# Substitutions in a minibinder against a SnoaL-like domain-containing protein

The target is a SnoaL-like domain-containing protein: MAAEGVPAAREALLRRMYEVFSTDERDTFVPHCLAPDVDWPNVLDGVRLHGREAVRAYWARQFAAGHPLVRLEALRPDDGDAVVATVRLGMRDAEDDHWAGTVEHVYRFGGDGLVTRMDVRAAASDA

The starting binder is: MSEKQKEIEELIDEISKVVADFAEKGHVKEARKYGSMLMALIFKRNLPELYRDVLEEAKEVAKELN

Predicted complex (target, then binder):
Amino acid sequence: MAAEGVPAAREALLRRMYEVFSTDERDTFVPHCLAPDVDWPNVLDGVRLHGREAVRAYWARQFAAGHPLVRLEALRPDDGDAVVATVRLGMRDAEDDHWAGTVEHVYRFGGDGLVTRMDVRAAASDA
Amino acid sequence: MSEKQKEIEELIDEISKVVADFAEKGHVKEARKYGSMLMALIFKRNLPELYRDVLEEAKEVAKELN
Repeated sequence: MAAEGVPAAREALLRRMYEVFSTDERDTFVPHCLAPDVDWPNVLDGVRLHGREAVRAYWARQFAAGHPLVRLEALRPDDGDAVVATVRLGMRDAEDDHWAGTVEHVYRFGGDGLVTRMDVRAAASDA
Repeated sequence: MSEKQKEIEELIDEISKVVADFAEKGHVKEARKYGSMLMALIFKRNLPELYRDVLEEAKEVAKELN
């Protein structure tokens, strides 16, 4: 996975987040990756979430409906000290994994190295 | 309601109808696949092109199967 120009600590944190997202370790990892006052998108309802517990609850809604999958495809730096993750979205059923679209997750970090904000946007188109 | 939101709601409805038709005709794997692909996108309700791509593929497969 390409990550050129991304600080090693940020790369390690984001790789681990995506590795654990679809596992039982997801909620335990939250204090190691998200700031207490993290600002996270609830794209389903068109609002922003504030704080770890709101994000945990939002993720719980997704896993109550099925088994969502995320696959980290690339990391790159962006303006304002942000890191952009290219992410493939999927869903697991009893027999197979099914992959759909690709998005970008734009991460901002606090002075303690934890994520303070994430934004979702369309993936860069074919170049 | 915005134009993007209206388009996405229409696309979800259309995909759901194709999935239901797969299930009614016994195409269980296709119903699971396209239903799962829709569910993978349901939390990305601001990107209509993702849904358009799913609908286009599902319709093409439906034509191939009957």

All structures and outcomes here are computed predictions, untested by experiment.

Round 1. Consider changing the binder's phenylalanine 43 to lysine and arginine 45 to asparagine. Relative to the starting design, predicted affinity is lowered. Phe43, in the binder's second helix, lies against target Leu44, Tyr58 and Gln62, while Arg45, in the following loop, also meets target Leu44. The variant cannot be placed reliably on the target. Putting a charge where a nonpolar ring sat may be costly, but the two effects cannot be separated.

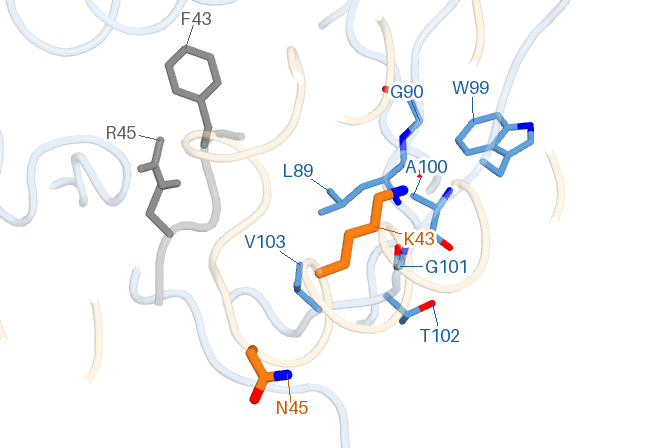
Phenylalanine 43 to lysine and arginine 45 to asparagine, overlaid on the earlier pose near target Leu89, Gly90 and Trp99 to Val103, with old side chains gray, new ones orange and target residues blue. These views use one predicted model apiece and draw its polar contacts as dashes; some don't hold up in repeat predictions, and the text doesn't count them.

Round 2. The methionine 39 to leucine variant's predicted affinity rises above that of the starting design. Both side chains rest against target Met91 from the second helix, so the contacts do not explain the gain. Leu39 is carried forward.

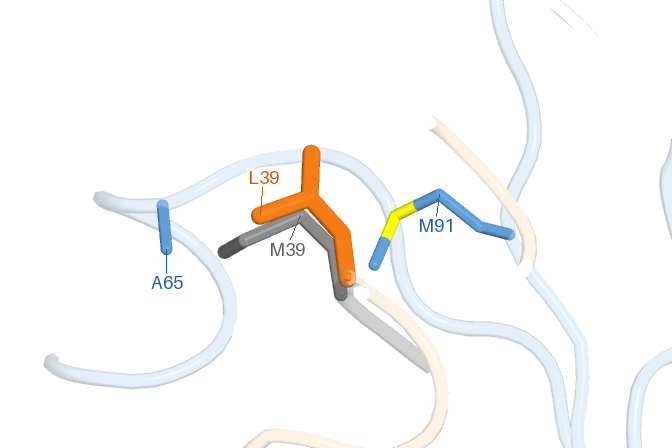
Methionine 39 to leucine, beside target Ala65 and Met91.

Round 3. Under arginine 32 to lysine and alanine 40 to serine, modelled affinity goes down sharply. In the best design so far, Arg32 forms a salt bridge with target Glu95, and Ala40 sits against target Gly90. The variant's position is uncertain. Lysine keeps the charge but offers fewer hydrogen bonds, while serine brings a hydroxyl into a close contact; either could be responsible.

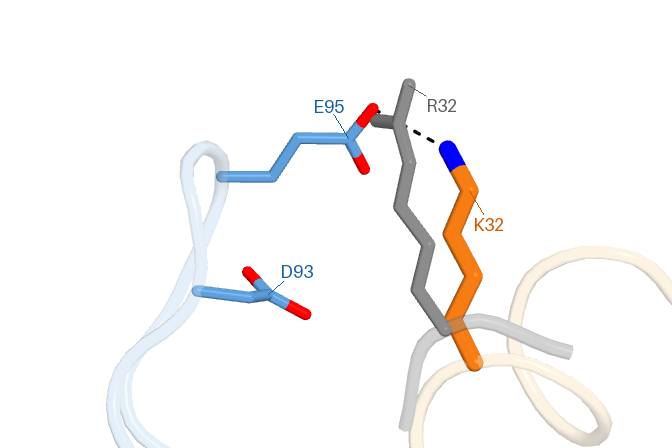
Arginine 32 to lysine, beside target Asp93 and Glu95.

Round 4. Consider leucine 41 to glutamate with leucine 50 to isoleucine. Relative to the best design so far, predicted affinity is greatly lowered. Leu41 covers target Ala100, while Leu50, in the third helix, only grazes target Gly101, Thr102 and Val103. No dependable binding arrangement emerges for the variant. Burying a carboxylate against alanine is a plausible penalty, although the isoleucine may contribute too.

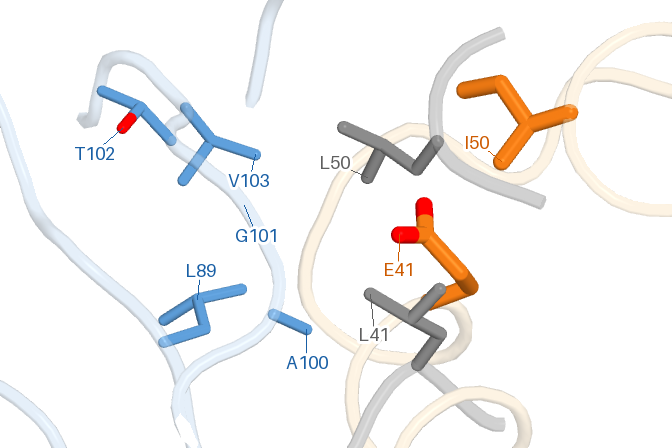
Leucine 41 to glutamate and leucine 50 to isoleucine, with target Leu89 and Ala100 to Val103.

Round 5. The arginine 45 to serine variant's affinity is predicted to rise far above that of the best design so far. Arginine leaned on target Leu44, whereas serine just brushes target Val43, Leu89 and Val103. The gains appear nearby: binder Ala40 now meets target Met91, and binder Phe43 adds contact with target Ala65 and a backbone hydrogen bond to target Tyr58, although binder Asn46 eases away from target Val43. A small loop residue seems to let the second helix settle more closely. Ser45 is kept alongside Leu39.

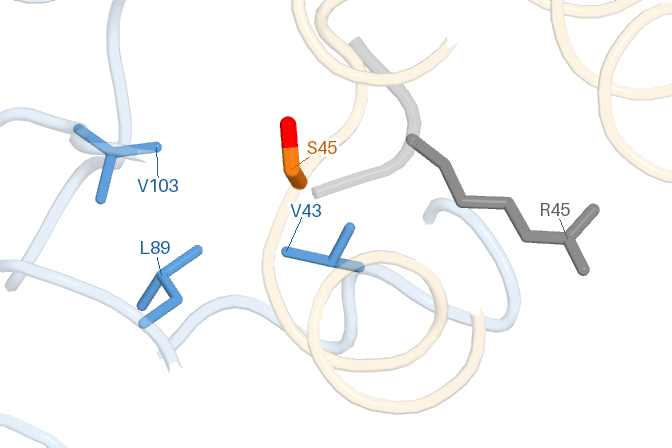
Arginine 45 to serine, with the old binder overlaid on the new pose near target Val43, Leu89 and Val103.

Round 6. Under serine 36 to threonine, computed affinity goes down. Either residue fits against target Met91 and His98, and binder Met37 even gains contact with target Trp99, so the contacts leave the loss unexplained. Threonine branches right beside the backbone, which may be awkward at this helical position.

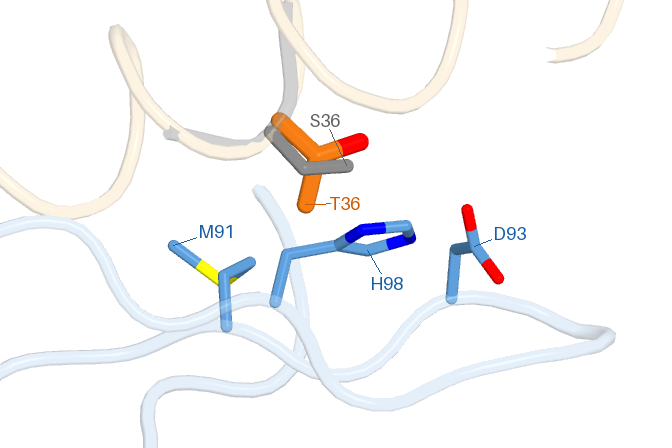
Serine 36 to threonine, among target Met91, Asp93 and His98.

Round 7. Consider leucine 39 to proline. Relative to the best design so far, expected affinity is greatly lowered. Proline still touches target Met91, as leucine does. The likely problem is in the backbone: proline lacks the amide hydrogen needed for helical hydrogen bonding, and here it interrupts the helix that carries most of the interface.

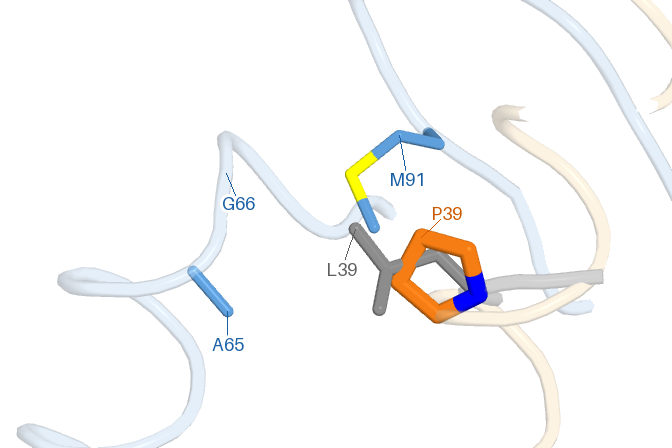
Leucine 39 to proline, near target Ala65, Gly66 and Met91.

Round 8. With methionine 37 to leucine and leucine 39 to phenylalanine, the variant's predicted affinity sinks below that of the best design so far. Position 37 extends its contact from target Ala100 to His98 and Trp99 as well, and Phe39 stays on target Met91. Binder Arg32 gains close contact with target Glu95, but binder Ala40 loses target Met91. Either new side chain could be nudging the helix out of its fit.

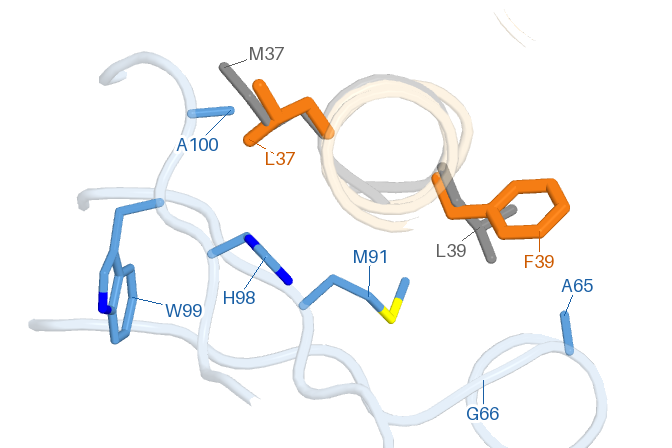
Methionine 37 to leucine and leucine 39 to phenylalanine, with target Ala65, Met91 and His98 to Ala100.

Round 9. Under leucine 39 to asparagine, modelled affinity holds about steady. The polar amide makes only glancing contact with target Met91, where leucine rested fully, and binder Ala40 also loses its contact there. Position 39 apparently does not need to be hydrophobic. With no clear gain, Leu39 stays.

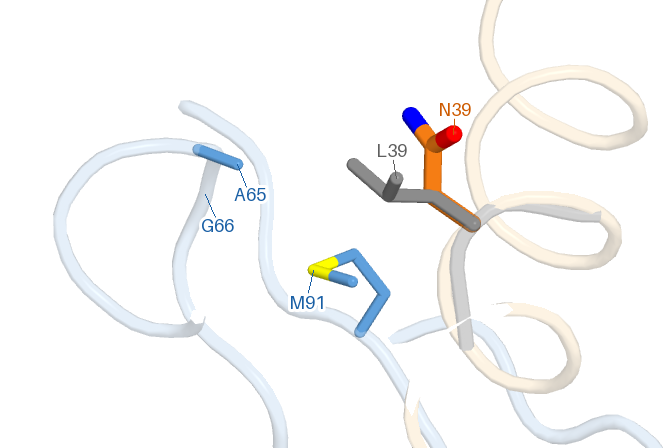
Leucine 39 to asparagine, near target Ala65, Gly66 and Met91.

Round 10. Consider methionine 37 to tyrosine. Relative to the best design so far, predicted affinity is lowered by a wide margin. Methionine meets target Ala100, while the tyrosine spreads over target His98, Trp99 and Ala100. As in round 8, binder Arg32 presses on target Glu95 and binder Ala40 parts from target Met91. The rigid ring may prop the helix in a poorer position where flexible methionine can adapt, so touching more residues is no guarantee of a better fit.

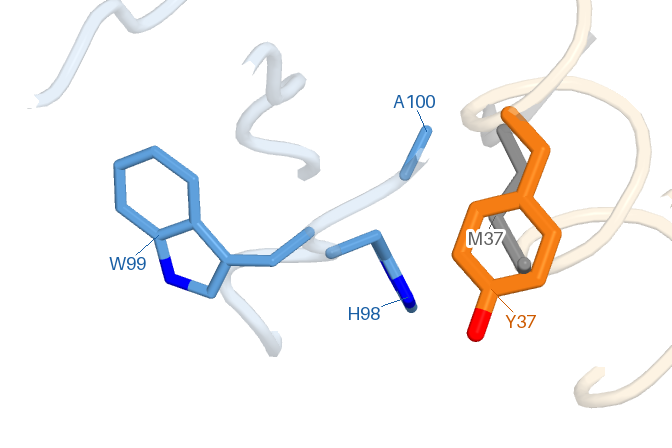
Methionine 37 to tyrosine, against target His98, Trp99 and Ala100.

Round 11. With serine 36 to glutamine and phenylalanine 43 to tyrosine, the variant's computed affinity sinks far below that of the best design so far. Ser36 nestles against target Met91 and His98. Phe43 lies among target Leu44, Tyr58, Arg61, Gln62 and Ala65, with its backbone hydrogen bond to Tyr58. The variant has no trustworthy placement. Both substitutions add bulk and polar atoms at the interface, and either might overfill its site.

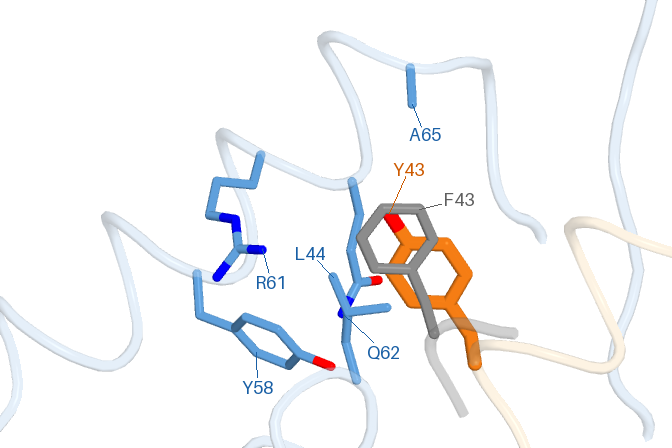
Phenylalanine 43 to tyrosine, overlaid on the earlier pose among target Leu44, Tyr58, Arg61, Gln62 and Ala65.

Round 12. Under phenylalanine 43 to arginine, predicted affinity goes down steeply. The well-defined contacts of Phe43 give way to a complex too uncertain to interpret. Arginine would bring a positive charge close to target Arg61 and onto the largely nonpolar side chains of target Leu44 and Tyr58. This single substitution supports the suspicion from round 1 that a positive charge does not suit position 43.

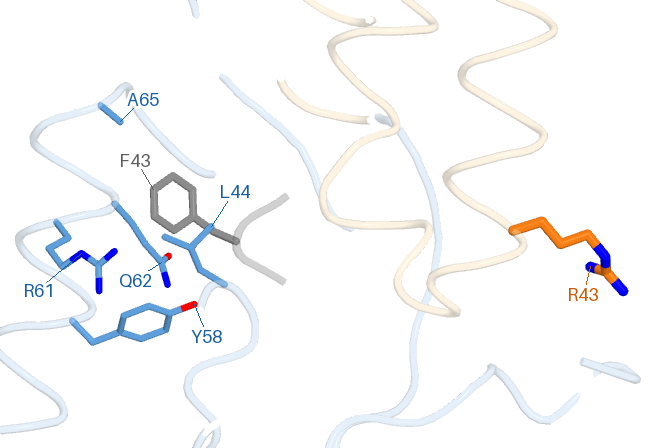
Phenylalanine 43 to arginine, overlaid on the earlier pose among target Leu44, Tyr58, Arg61, Gln62 and Ala65.

Round 13. Consider lysine 33 to glycine. Relative to the best design so far, modelled affinity is lowered. Lysine lies along target His98, which glycine, having no side chain, scarcely reaches. Glycine also makes a helix more costly to form, so the loss may reflect a looser second helix as well as the reduced contact.

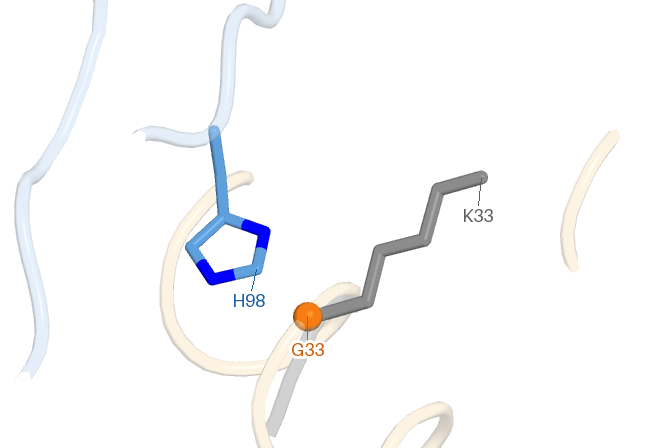
Lysine 33 to glycine, beside target His98.

Round 14. With alanine 40 to tyrosine and glutamate 49 to arginine, the variant's affinity is expected to sink far below that of the best design so far. Ala40 is tucked against target Gly90 and Met91, whereas Glu49, in the third helix, only skims target Ala122. Where the variant would sit is unclear. A large ring in a space filled by a methyl group is the likelier cause, though the charge reversal is not tested separately.

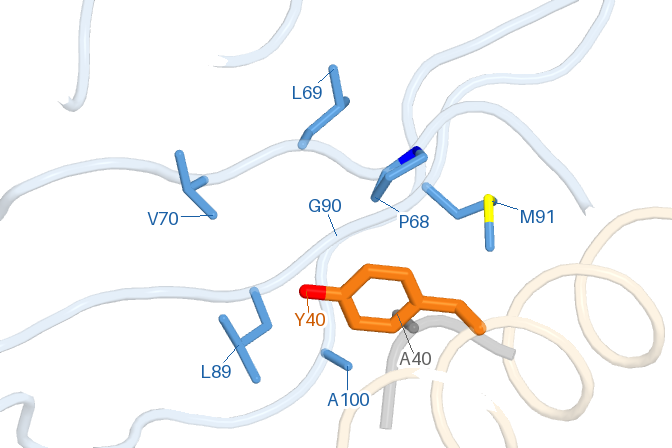
Alanine 40 to tyrosine, with target Pro68 to Val70, Leu89 to Met91 and Ala100.

Round 15. Under lysine 44 to threonine, computed affinity goes down. From the end of the second helix, Lys44 reaches target Phe21, Val70 and Leu89 and forms a hydrogen bond with target Gln62. Threonine retains only Leu89, and binder Phe43 no longer rests on target Tyr58. Lysine's hydrophobic partners suggest that its carbon chain is useful here, and that short, polar threonine replaces it poorly.

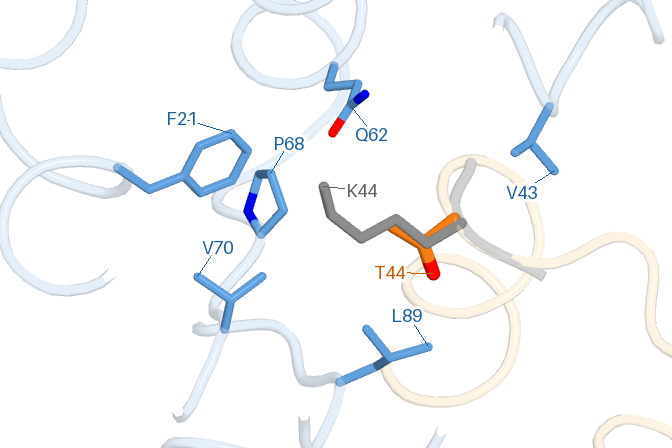
Lysine 44 to threonine, among target Phe21, Gln62, Val70 and Leu89.

Round 16. Consider lysine 44 to histidine. Relative to the best design so far, predicted affinity is greatly lowered. Histidine keeps target Phe21 and Leu89 and adds Pro68, but gives up Val70 and the hydrogen bond to Gln62. Next door, binder Phe43 trades target Leu44, Tyr58 and Arg61 for Pro68 and Met91. A stiff, polar ring may fit this mostly hydrophobic site badly and unsettle its neighbour.

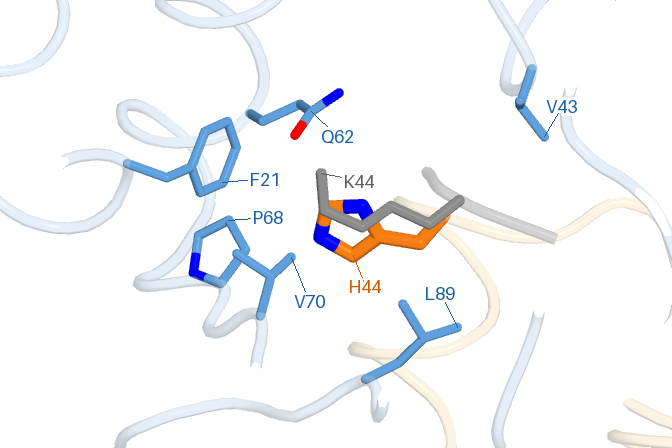
Lysine 44 to histidine, among target Phe21, Gln62, Pro68, Val70 and Leu89.

Round 17. With serine 45 to isoleucine and asparagine 46 to valine, the variant's modelled affinity sinks far below that of the best design so far. The original loop residues make only light contact, Ser45 with target Val43, Leu89 and Val103, and Asn46 with target Val43. The variant yields no reliable complex. Although these target residues are hydrophobic, branched side chains may crowd them or restrict the loop, in keeping with the benefit of a small residue in round 5.

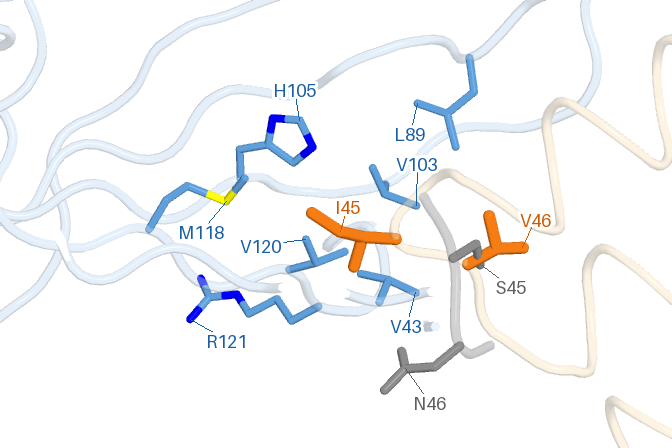
Serine 45 to isoleucine and asparagine 46 to valine, overlaid on the earlier pose near target Val43, Leu89, Val103 and Val120.

Round 18. Under phenylalanine 43 to leucine and lysine 44 to leucine, predicted affinity goes up. Position 43 leaves target Leu44, Tyr58 and Arg61, keeps Gln62 and Ala65, and adds Pro68, while its backbone hydrogen bond moves from Tyr58 to Gln62. The binder's new Leu44 lies against target Pro68 and Leu89, giving up lysine's links to Phe21, Val70 and Gln62. Elsewhere, binder Met37 gains target Trp99 and binder Leu47 gains target Val103. Two nonpolar, helix-favoring residues seem to suit the surface around target Pro68, though neither can be credited alone. Both are kept.

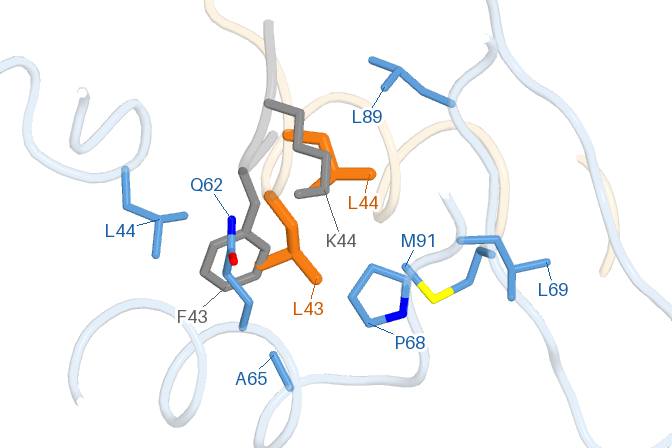
Phenylalanine 43 to leucine and lysine 44 to leucine, with target Gln62, Ala65, Pro68 and Leu89.

The best design overall carries Leu39, Leu43, Leu44 and Ser45: MSEKQKEIEELIDEISKVVADFAEKGHVKEARKYGSMLLALILLSNLPELYRDVLEEAKEVAKELN

Its predicted affinity is far above that of the starting design, and its interface is modelled with confidence.

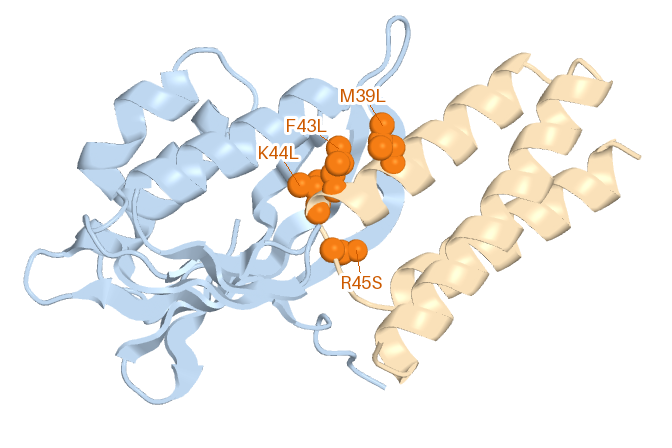
The whole final complex, with the target pale blue, the binder pale orange and the side chains that differ from the start as orange spheres.

Against this target, the predictions favor an interface carried by the binder's second helix. At one end, Arg32 forms salt bridges with target Asp93 and Glu95. In the middle, small side chains, Ser36 and Ala40, fit against the target's Gly90, Met91 and His98 surface, while flexible Met37 and nonpolar Leu41 cover target Ala100. Lysine is preferred to glycine at position 33, and position 39, beside target Met91, accepts leucine or asparagine.

At the other end, the predictions favor paired leucines at binder positions 43 and 44 around target Pro68, followed by a small residue at 45, where serine gives the largest single improvement. Beyond it, the binder's nonpolar Leu47 and Leu50 extend the interface over target Val103.

They disfavor proline at binder position 39, threonine at 36, tyrosine at 37, a positive charge at 43, and threonine or histidine at 44. Paired substitutions also argue, less firmly, against bulk at 40, a charge at 41, and branched hydrophobic residues at 45 and 46.